Edits to an antibody Fv against an antibiotic biosynthesis monooxygenase family protein

The target is an antibiotic biosynthesis monooxygenase family protein from Actinomycetes, possibly a single domain of it.

Target sequence: MRRRVVDEEEMPVVVFVNKLILTGSPEELEAAYAEVAEFMLTQPGLVRFQFVRSLEHPEVYFNIAEWEDKESLDRSLADPEFHARVSRVFPLIKGDPHVTTVIQRGAPAQV

Starting Fv, numbered sequentially along each chain: VH: QVQLQQPGAELVKPGASVKLSCKASGYISEFDKIHWVKQRPGHGLEWIGEINPSSGITNYNEKIQKKATLTADKSSSTAFMQLSSLTSEDSAVYYCARNTFFQYLDVWGAGTTVTVSS VL: DILLTQSPAILSVSPGERVSFSCRASQSVYRQLHWYQQRTNGSPRLLIKYANQLESGIPSRFSGSGSGTDFTLSINSVESEDIANYYCQQFLALPLTFGSGTKLEIK

Backbone model:
Amino acid sequence: MRRRVVDEEEMPVVVFVNKLILTGSPEELEAAYAEVAEFMLTQPGLVRFQFVRSLEHPEVYFNIAEWEDKESLDRSLADPEFHARVSRVFPLIKGDPHVTTVIQRGAPAQV
Amino acid sequence: QVQLQQPGAELVKPGASVKLSCKASGYISEFDKIHWVKQRPGHGLEWIGEINPSSGITNYNEKIQKKATLTADKSSSTAFMQLSSLTSEDSAVYYCARNTFFQYLDVWGAGTTVTVSS
Amino acid sequence: DILLTQSPAILSVSPGERVSFSCRASQSVYRQLHWYQQRTNGSPRLLIKYANQLESGIPSRFSGSGSGTDFTLSINSVESEDIANYYCQQFLALPLTFGSGTKLEIK
């Protein structure tokens, strides 16, 4: 059973989802992405992220990042340091970024 | 297709201000930024700054004397650049251009020619 | 700021000739280097993105190469409609910067 809680950092407001289709070297992409992630991990409002790779389609990656609010995401995306680091990723991929809201969240209950 | 529409010309007096517009038609994503670029006659291209119209967040070329203030109106899909305290050195063509999330200027306006004349 | 140096200032060639434009960056910009064409009384037009990726709708006679500090734009068979100024532009760091341009003339 989910109930309203006072602790709001447990409920991310926005989720940034970007599908990346690799057009270059996977090793180069993963190295360049690590530099972006290093910056993003310092940003106020980032809750967590996962940079994941499709098992069946190894040219396909996703970045799934949970943020406390849209304002924190927007500020981080506009930062000149993000600009400089992410610019090394963009030649290696075709991407499809989306800012989303959480419609449903769940976890299995213990039996 | 995205298009950027700019007025063709502005004639202004020294010391005055002018507000240039850049109206987008077609789809502009929340990741897109509008850039402003100055070109004086016989000179190259000089970046002034950028604004994300969705968030209102700006970045400016701080190496150049700051004469520009960038704003945007989300409801009209229009970005603005106000130039203040105009001198003859501000006579130029001013372009707006759009970058996508992926950082290249793929759409350019036709430019507004600003003439500062006493 | 990242300085981009273009050479030569003017290229004068006959129709059908191959031509190359040079751009050098004051520090590595990796592949974050774009090329634009500007015809007389026109606005800039994106030709090549990320050093070597042809923009949609641009003729295949245009190509780009290089990474790091040295970049080349090429036209393998120049046509009269290619009379223009050509600019390189780096997108690695703010402020964004452009090269001084190379003017292409057709004899």

All structures and changes in binding described here come from prediction, and none from measurement.

1. The first edit is light L94T, in CDR-L3, where Leu94 rests against Pro80 and His83 in a helical part of the target. The modelled interface after this edit is plausibly less stable than in the starting design, which remains the reference. Thr94 keeps no steady contact. Heavy Phe102 gains target Ile93 and light Leu92 gains a backbone hydrogen bond to His83, but heavy Phe31 and Ser55 lose contacts. Threonine is probably too short and polar to cover the two rings as leucine does.

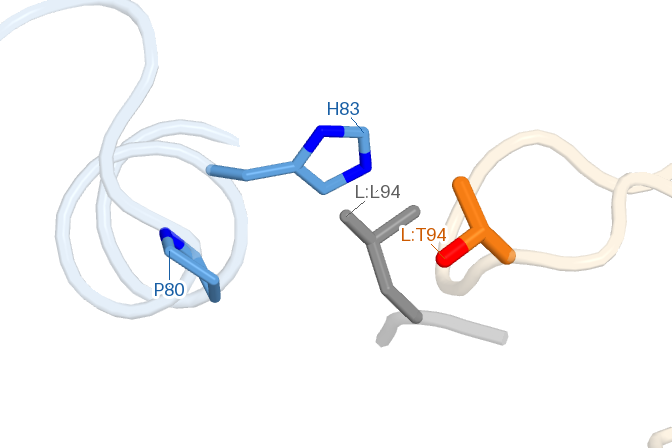
Light L94T beside target Pro80 and His83, with the old side chain in gray, the new one in orange and the target's residues in blue. Throughout, dashed lines are the polar contacts of just the one model drawn; a bond that most other predictions lack is treated as absent in the text.

2. Heavy Q103L changes a CDR-H3 glutamine that hydrogen-bonds to both the backbone and side chain of target His83 and also lies against Ser87 and Phe90. If this edit is made, binding is expected to be comparable, and the reference is unchanged. Leu103 touches the same three residues without the hydrogen bonds. Light Leu92 picks up target Ala84, while heavy Phe101 loses Phe82. Nonpolar contact from a side chain of similar size may offset the lost polar bonds.

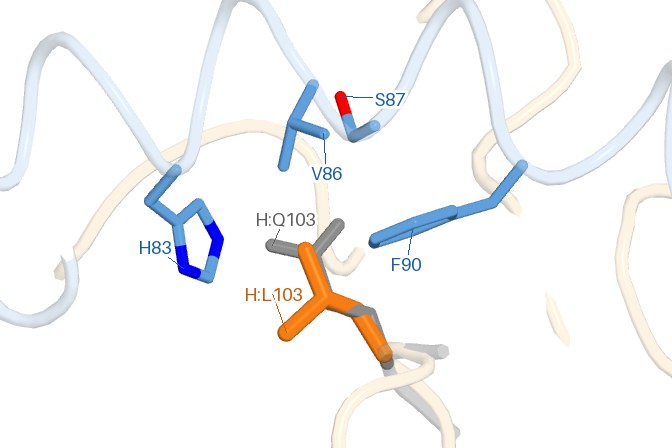
Heavy Q103L with target His83, Val86, Ser87 and Phe90.

3. Heavy F31D replaces a CDR-H1 ring that sits among target Phe16, Leu77, Pro97, His98 and Val99. The edit is predicted to impair binding and is not kept. Asp31 only grazes Leu77 and Val99. This largely hydrophobic patch, formed mostly by strand residues, appears to need a broad nonpolar partner, and a short carboxylate would leave it uncovered while being poorly solvated itself.

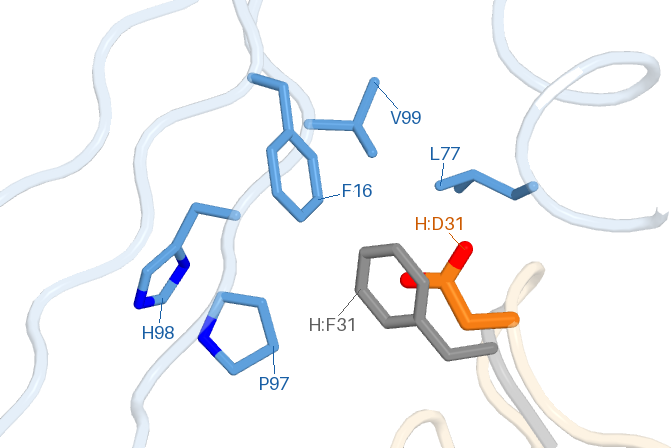
Heavy F31D with target Phe16, Leu77, Pro97, His98 and Val99.

4. Light V29I adds one carbon to a CDR-L1 residue that has no steady contact with the target. This variant is predicted to be a better binder, and it becomes the reference. Ile29 also stays off the target, but light Leu92 now meets target Ala84. The larger side chain may adjust how the light-chain loops sit together. That explanation is tentative, since the same Ala84 contact appears with heavy Q103L without a predicted gain.

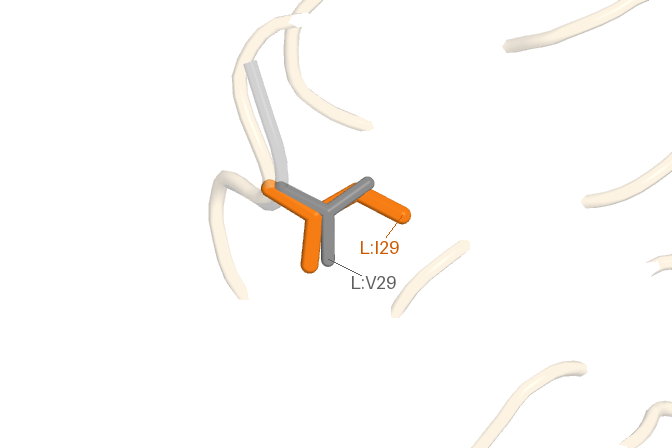
Light V29I, with no target residue near enough to be drawn.

5. Heavy N52F puts an aromatic ring in CDR-H2, where Asn52 makes no lasting contact with the target. In this variant, recognition of the target is predicted to be intact but no better, so the reference keeps Asn52. Phe52 reaches target Ala78, while light Leu92 loses Ala84. One small nonpolar contact seems to be traded for another.

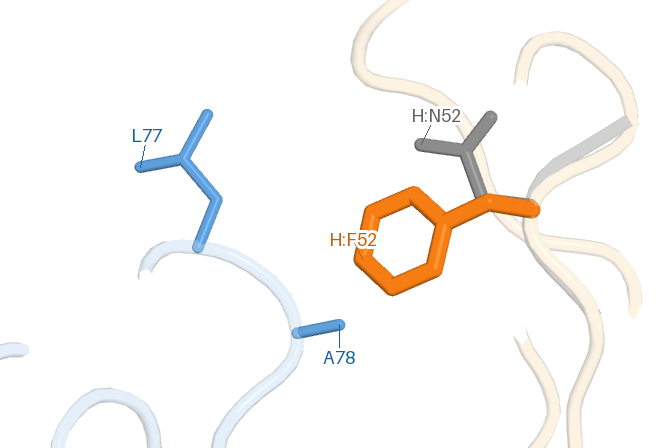
Heavy N52F with target Leu77 and Ala78.

6. Heavy F102V shrinks a CDR-H3 residue that lies across target Phe90, Gly95 and Pro97. The modelled interface after this edit is plausibly far less stable, and Phe102 is retained. Val102 merely brushes Phe90. The heavy chain also loses the salt bridge from Glu30 to target Lys70, the contact of Phe31 with His98, and that of Phe101 with Phe16. A flat ring suits a surface of glycine backbone and neighboring rings, and the spread of losses suggests that it also steadies the surrounding loops.

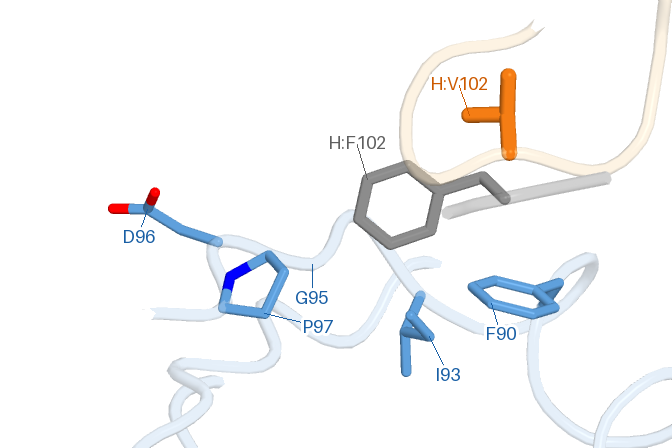
Heavy F102V with target Phe90, Ile93, Gly95, Asp96 and Pro97.

7. Light R31W replaces a CDR-L1 arginine that forms a salt bridge with target Glu28. If this edit is made, binding is expected to be much poorer, and the reference stands. The variant cannot be placed reliably on the target, so its contacts are unknown. Tryptophan cannot pair with the glutamate, and its rigid ring may not fit where a flexible arginine does. The two effects cannot be separated here.

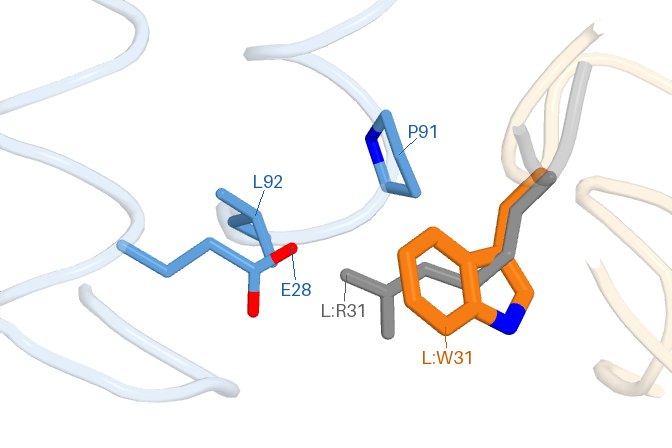
Light R31W laid onto the earlier design's pose, with target Glu28, Pro91 and Leu92.

8. Heavy S54L enlarges a CDR-H2 serine that lies just within reach of target Lys70. The edit is predicted to impair binding and is dropped. Leu54 finds no steady partner on the target. The contacts do little to explain the result, although a hydrophobic side chain left exposed near a lysine may suit this loop less well than a small polar one.

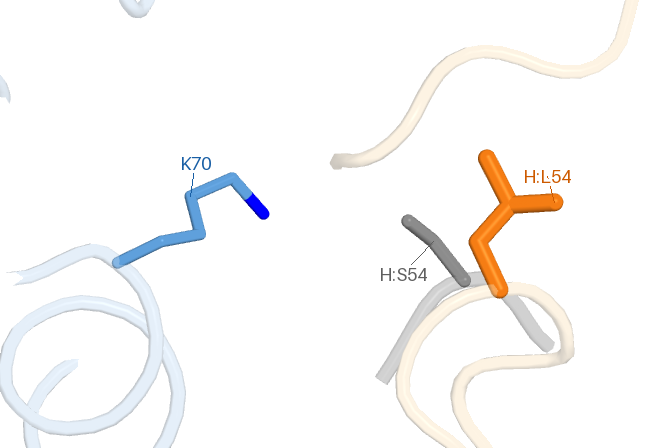
Heavy S54L with target Lys70.

9. Light L96R introduces a positive charge in CDR-L3, where Leu96 makes only glancing contact with target His83. This variant is predicted to be a much worse binder and is not carried forward. Its position on the target is too uncertain for contacts to be assigned. This part of CDR-L3 usually lies near the junction of the heavy and light domains, so a long charged side chain might disturb the loops that surround His83.

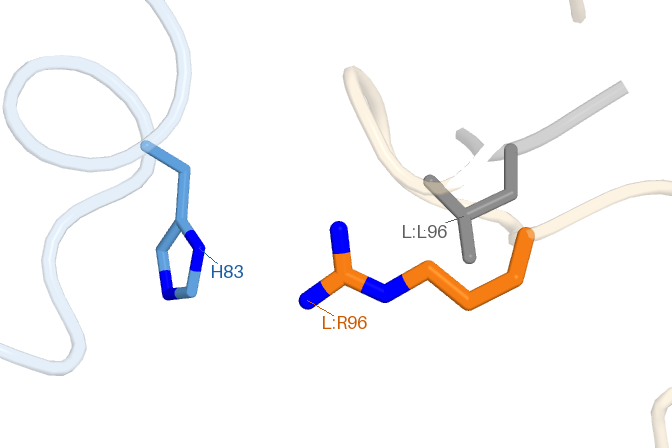
Light L96R with target His83.

10. Light L92G removes the CDR-L3 side chain that touches target Ala84 in the reference. Recognition of the target is predicted to be better, and this variant, which also carries light V29I, becomes the reference. Gly92 only skims His83, Ala84 and Ser87. Light Tyr30 gains a hydrogen bond to target Glu28 and a contact with Pro91, while light Arg31 loses its Glu28 salt bridge. Less bulk or a more flexible backbone may let the light chain settle differently against the helix. Neither the leucine contact nor that salt bridge appears to be essential.

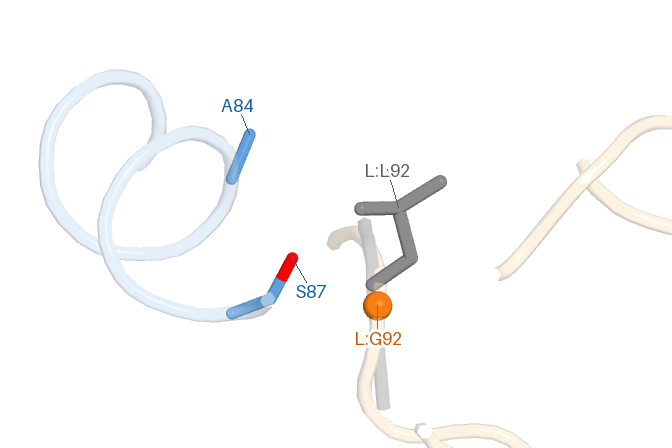
Light L92G with target Ala84 and Ser87.

11. Heavy S55L alters a CDR-H2 serine that sits against target Asp74. The modelled interface after this edit is plausibly far less stable, and the serine is kept. Leu55 still touches Asp74, but heavy Glu30 now lies close to that like-charged residue. Heavy Ile57 loses Asp74, heavy Asn59 loses its hydrogen bond to the backbone of target Ala78, and heavy Phe31 loses His98. The extra bulk probably shifts the heavy chain out of its fit, while offering the carboxylate only a nonpolar surface.

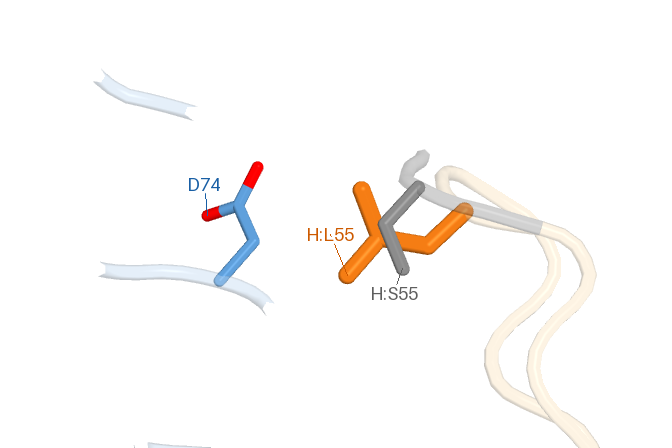
Heavy S55L with target Asp74.

12. Light L94R places arginine at the leucine that covers target Pro80 and His83. If this edit is made, binding is expected to be much poorer, so Leu94 stays. Arg94 makes no steady contact. The hydrogen bond from heavy Asn59 to target Ala78 disappears, as does the contact of heavy Gln103 with Ser87. Since both the shorter threonine and the longer arginine lose the two rings, this position seems to need a medium-sized hydrophobic side chain.

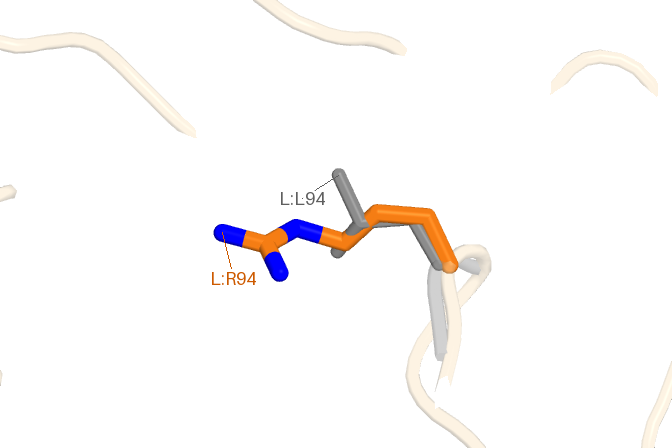
Light L94R, with the old binder laid onto the new pose and no target residue near enough to be drawn.

13. Heavy N52F is now made in the reference that carries light L92G, where Asn52 still has no steady target contact. The edit is predicted to improve binding, and the variant becomes the reference. Phe52 again meets target Ala78, and heavy Asn59 gains Pro80. Light Gln32 moves its hydrogen bond from the backbone of target Ser87 to the side chain and adds Arg88, while light Tyr30 gives up Glu28 and Pro91. The only sequence difference from variant 5 is light Gly92. With no leucine contact at Ala84 left to lose, the ring may now give a net gain.

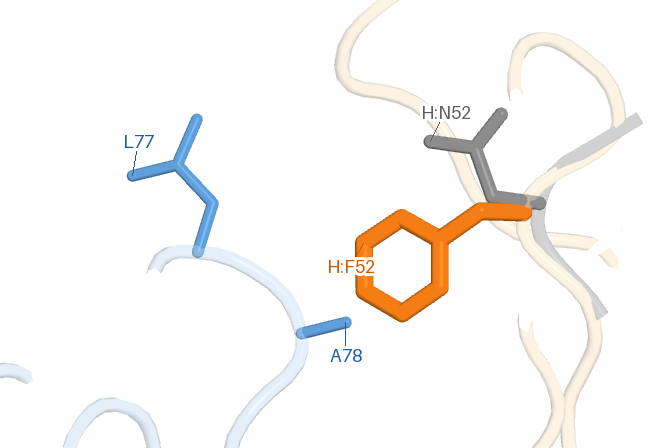
Heavy N52F with target Leu77 and Ala78.

14. Heavy I57Y changes a CDR-H2 isoleucine that rests on target Asp74 and Ala78. This is predicted to be a neutral change, and the reference keeps Ile57. Tyr57 holds both contacts and extends to Arg75. The position seems to have room for a larger side chain, but the added contact with a flexible, charged residue may contribute little.

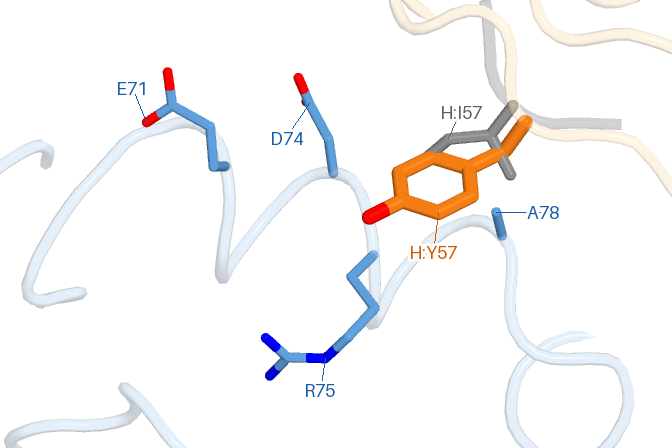
Heavy I57Y with target Glu71, Asp74, Arg75 and Ala78.

15. Light Q32H replaces the CDR-L1 glutamine that hydrogen-bonds to target Ser87 and lies against Ser87 and Arg88. Recognition of the target is predicted to be poorer, and Gln32 is retained. His32 bonds to the Ser87 backbone instead and no longer reaches Arg88. Heavy Asn59 loses target Pro80 and light Phe91 loses Ser87. New contacts from heavy Ile57 to Arg75, heavy Phe101 to Leu77 and light Tyr30 to Pro91 apparently do not compensate. The flexible amide probably fits this helical surface better than a rigid ring.

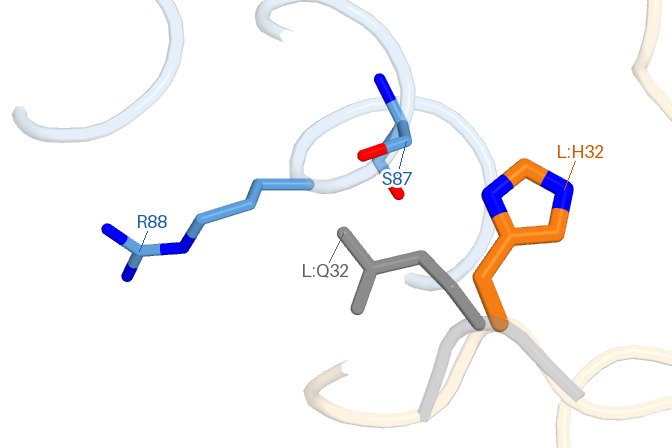
Light Q32H with target Ser87 and Arg88.

The best design overall is variant 13, which combines light V29I, light L92G and heavy N52F. It is predicted to bind far better than the starting design, and its interface is modelled with confidence.

Final sequence: VH: QVQLQQPGAELVKPGASVKLSCKASGYISEFDKIHWVKQRPGHGLEWIGEIFPSSGITNYNEKIQKKATLTADKSSSTAFMQLSSLTSEDSAVYYCARNTFFQYLDVWGAGTTVTVSS VL: DILLTQSPAILSVSPGERVSFSCRASQSIYRQLHWYQQRTNGSPRLLIKYANQLESGIPSRFSGSGSGTDFTLSINSVESEDIANYYCQQFGALPLTFGSGTKLEIK

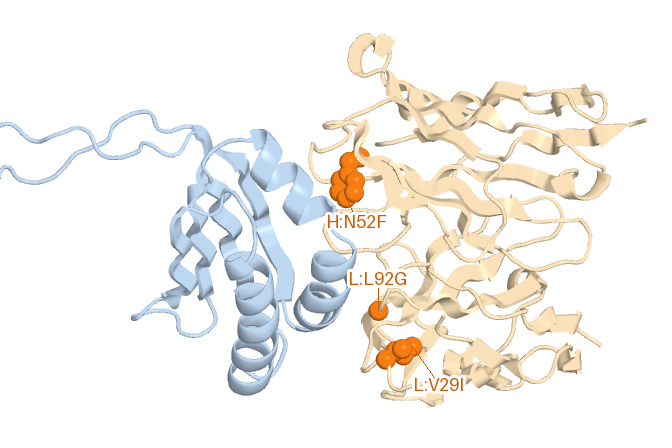
The whole final complex, with the target in pale blue, the binder in pale orange and the side chains that differ from the start as orange spheres.

For this target, the predictions favor large aromatic side chains on the hydrophobic surface around Pro97. Heavy Phe31 covers target Phe16, Leu77 and Pro97 to Val99, and heavy Phe102 spans Phe90, Gly95 and Pro97. Heavy Phe101 and light Tyr50 also touch target Phe90, and heavy Glu30 pairs with Lys70, although these three positions are not varied.

Along the target's helices, the predictions favor leucine at light 94 over Pro80 and His83, and glutamine at light 32 beside Ser87 and Arg88. Glycine is preferred at light 92, and with it in place phenylalanine at heavy 52 is favored against Ala78. Isoleucine at light 29 appears to help indirectly. Heavy 103 accepts glutamine or leucine, and heavy 57 accepts isoleucine or tyrosine.

The predictions argue against giving up the rings at heavy 31 and 102, and against replacing the small serines at heavy 54 and 55 with leucine near target Lys70 and Asp74. They also disfavor threonine at light 94, arginine at light 94 or 96, tryptophan at light 31 and histidine at light 32.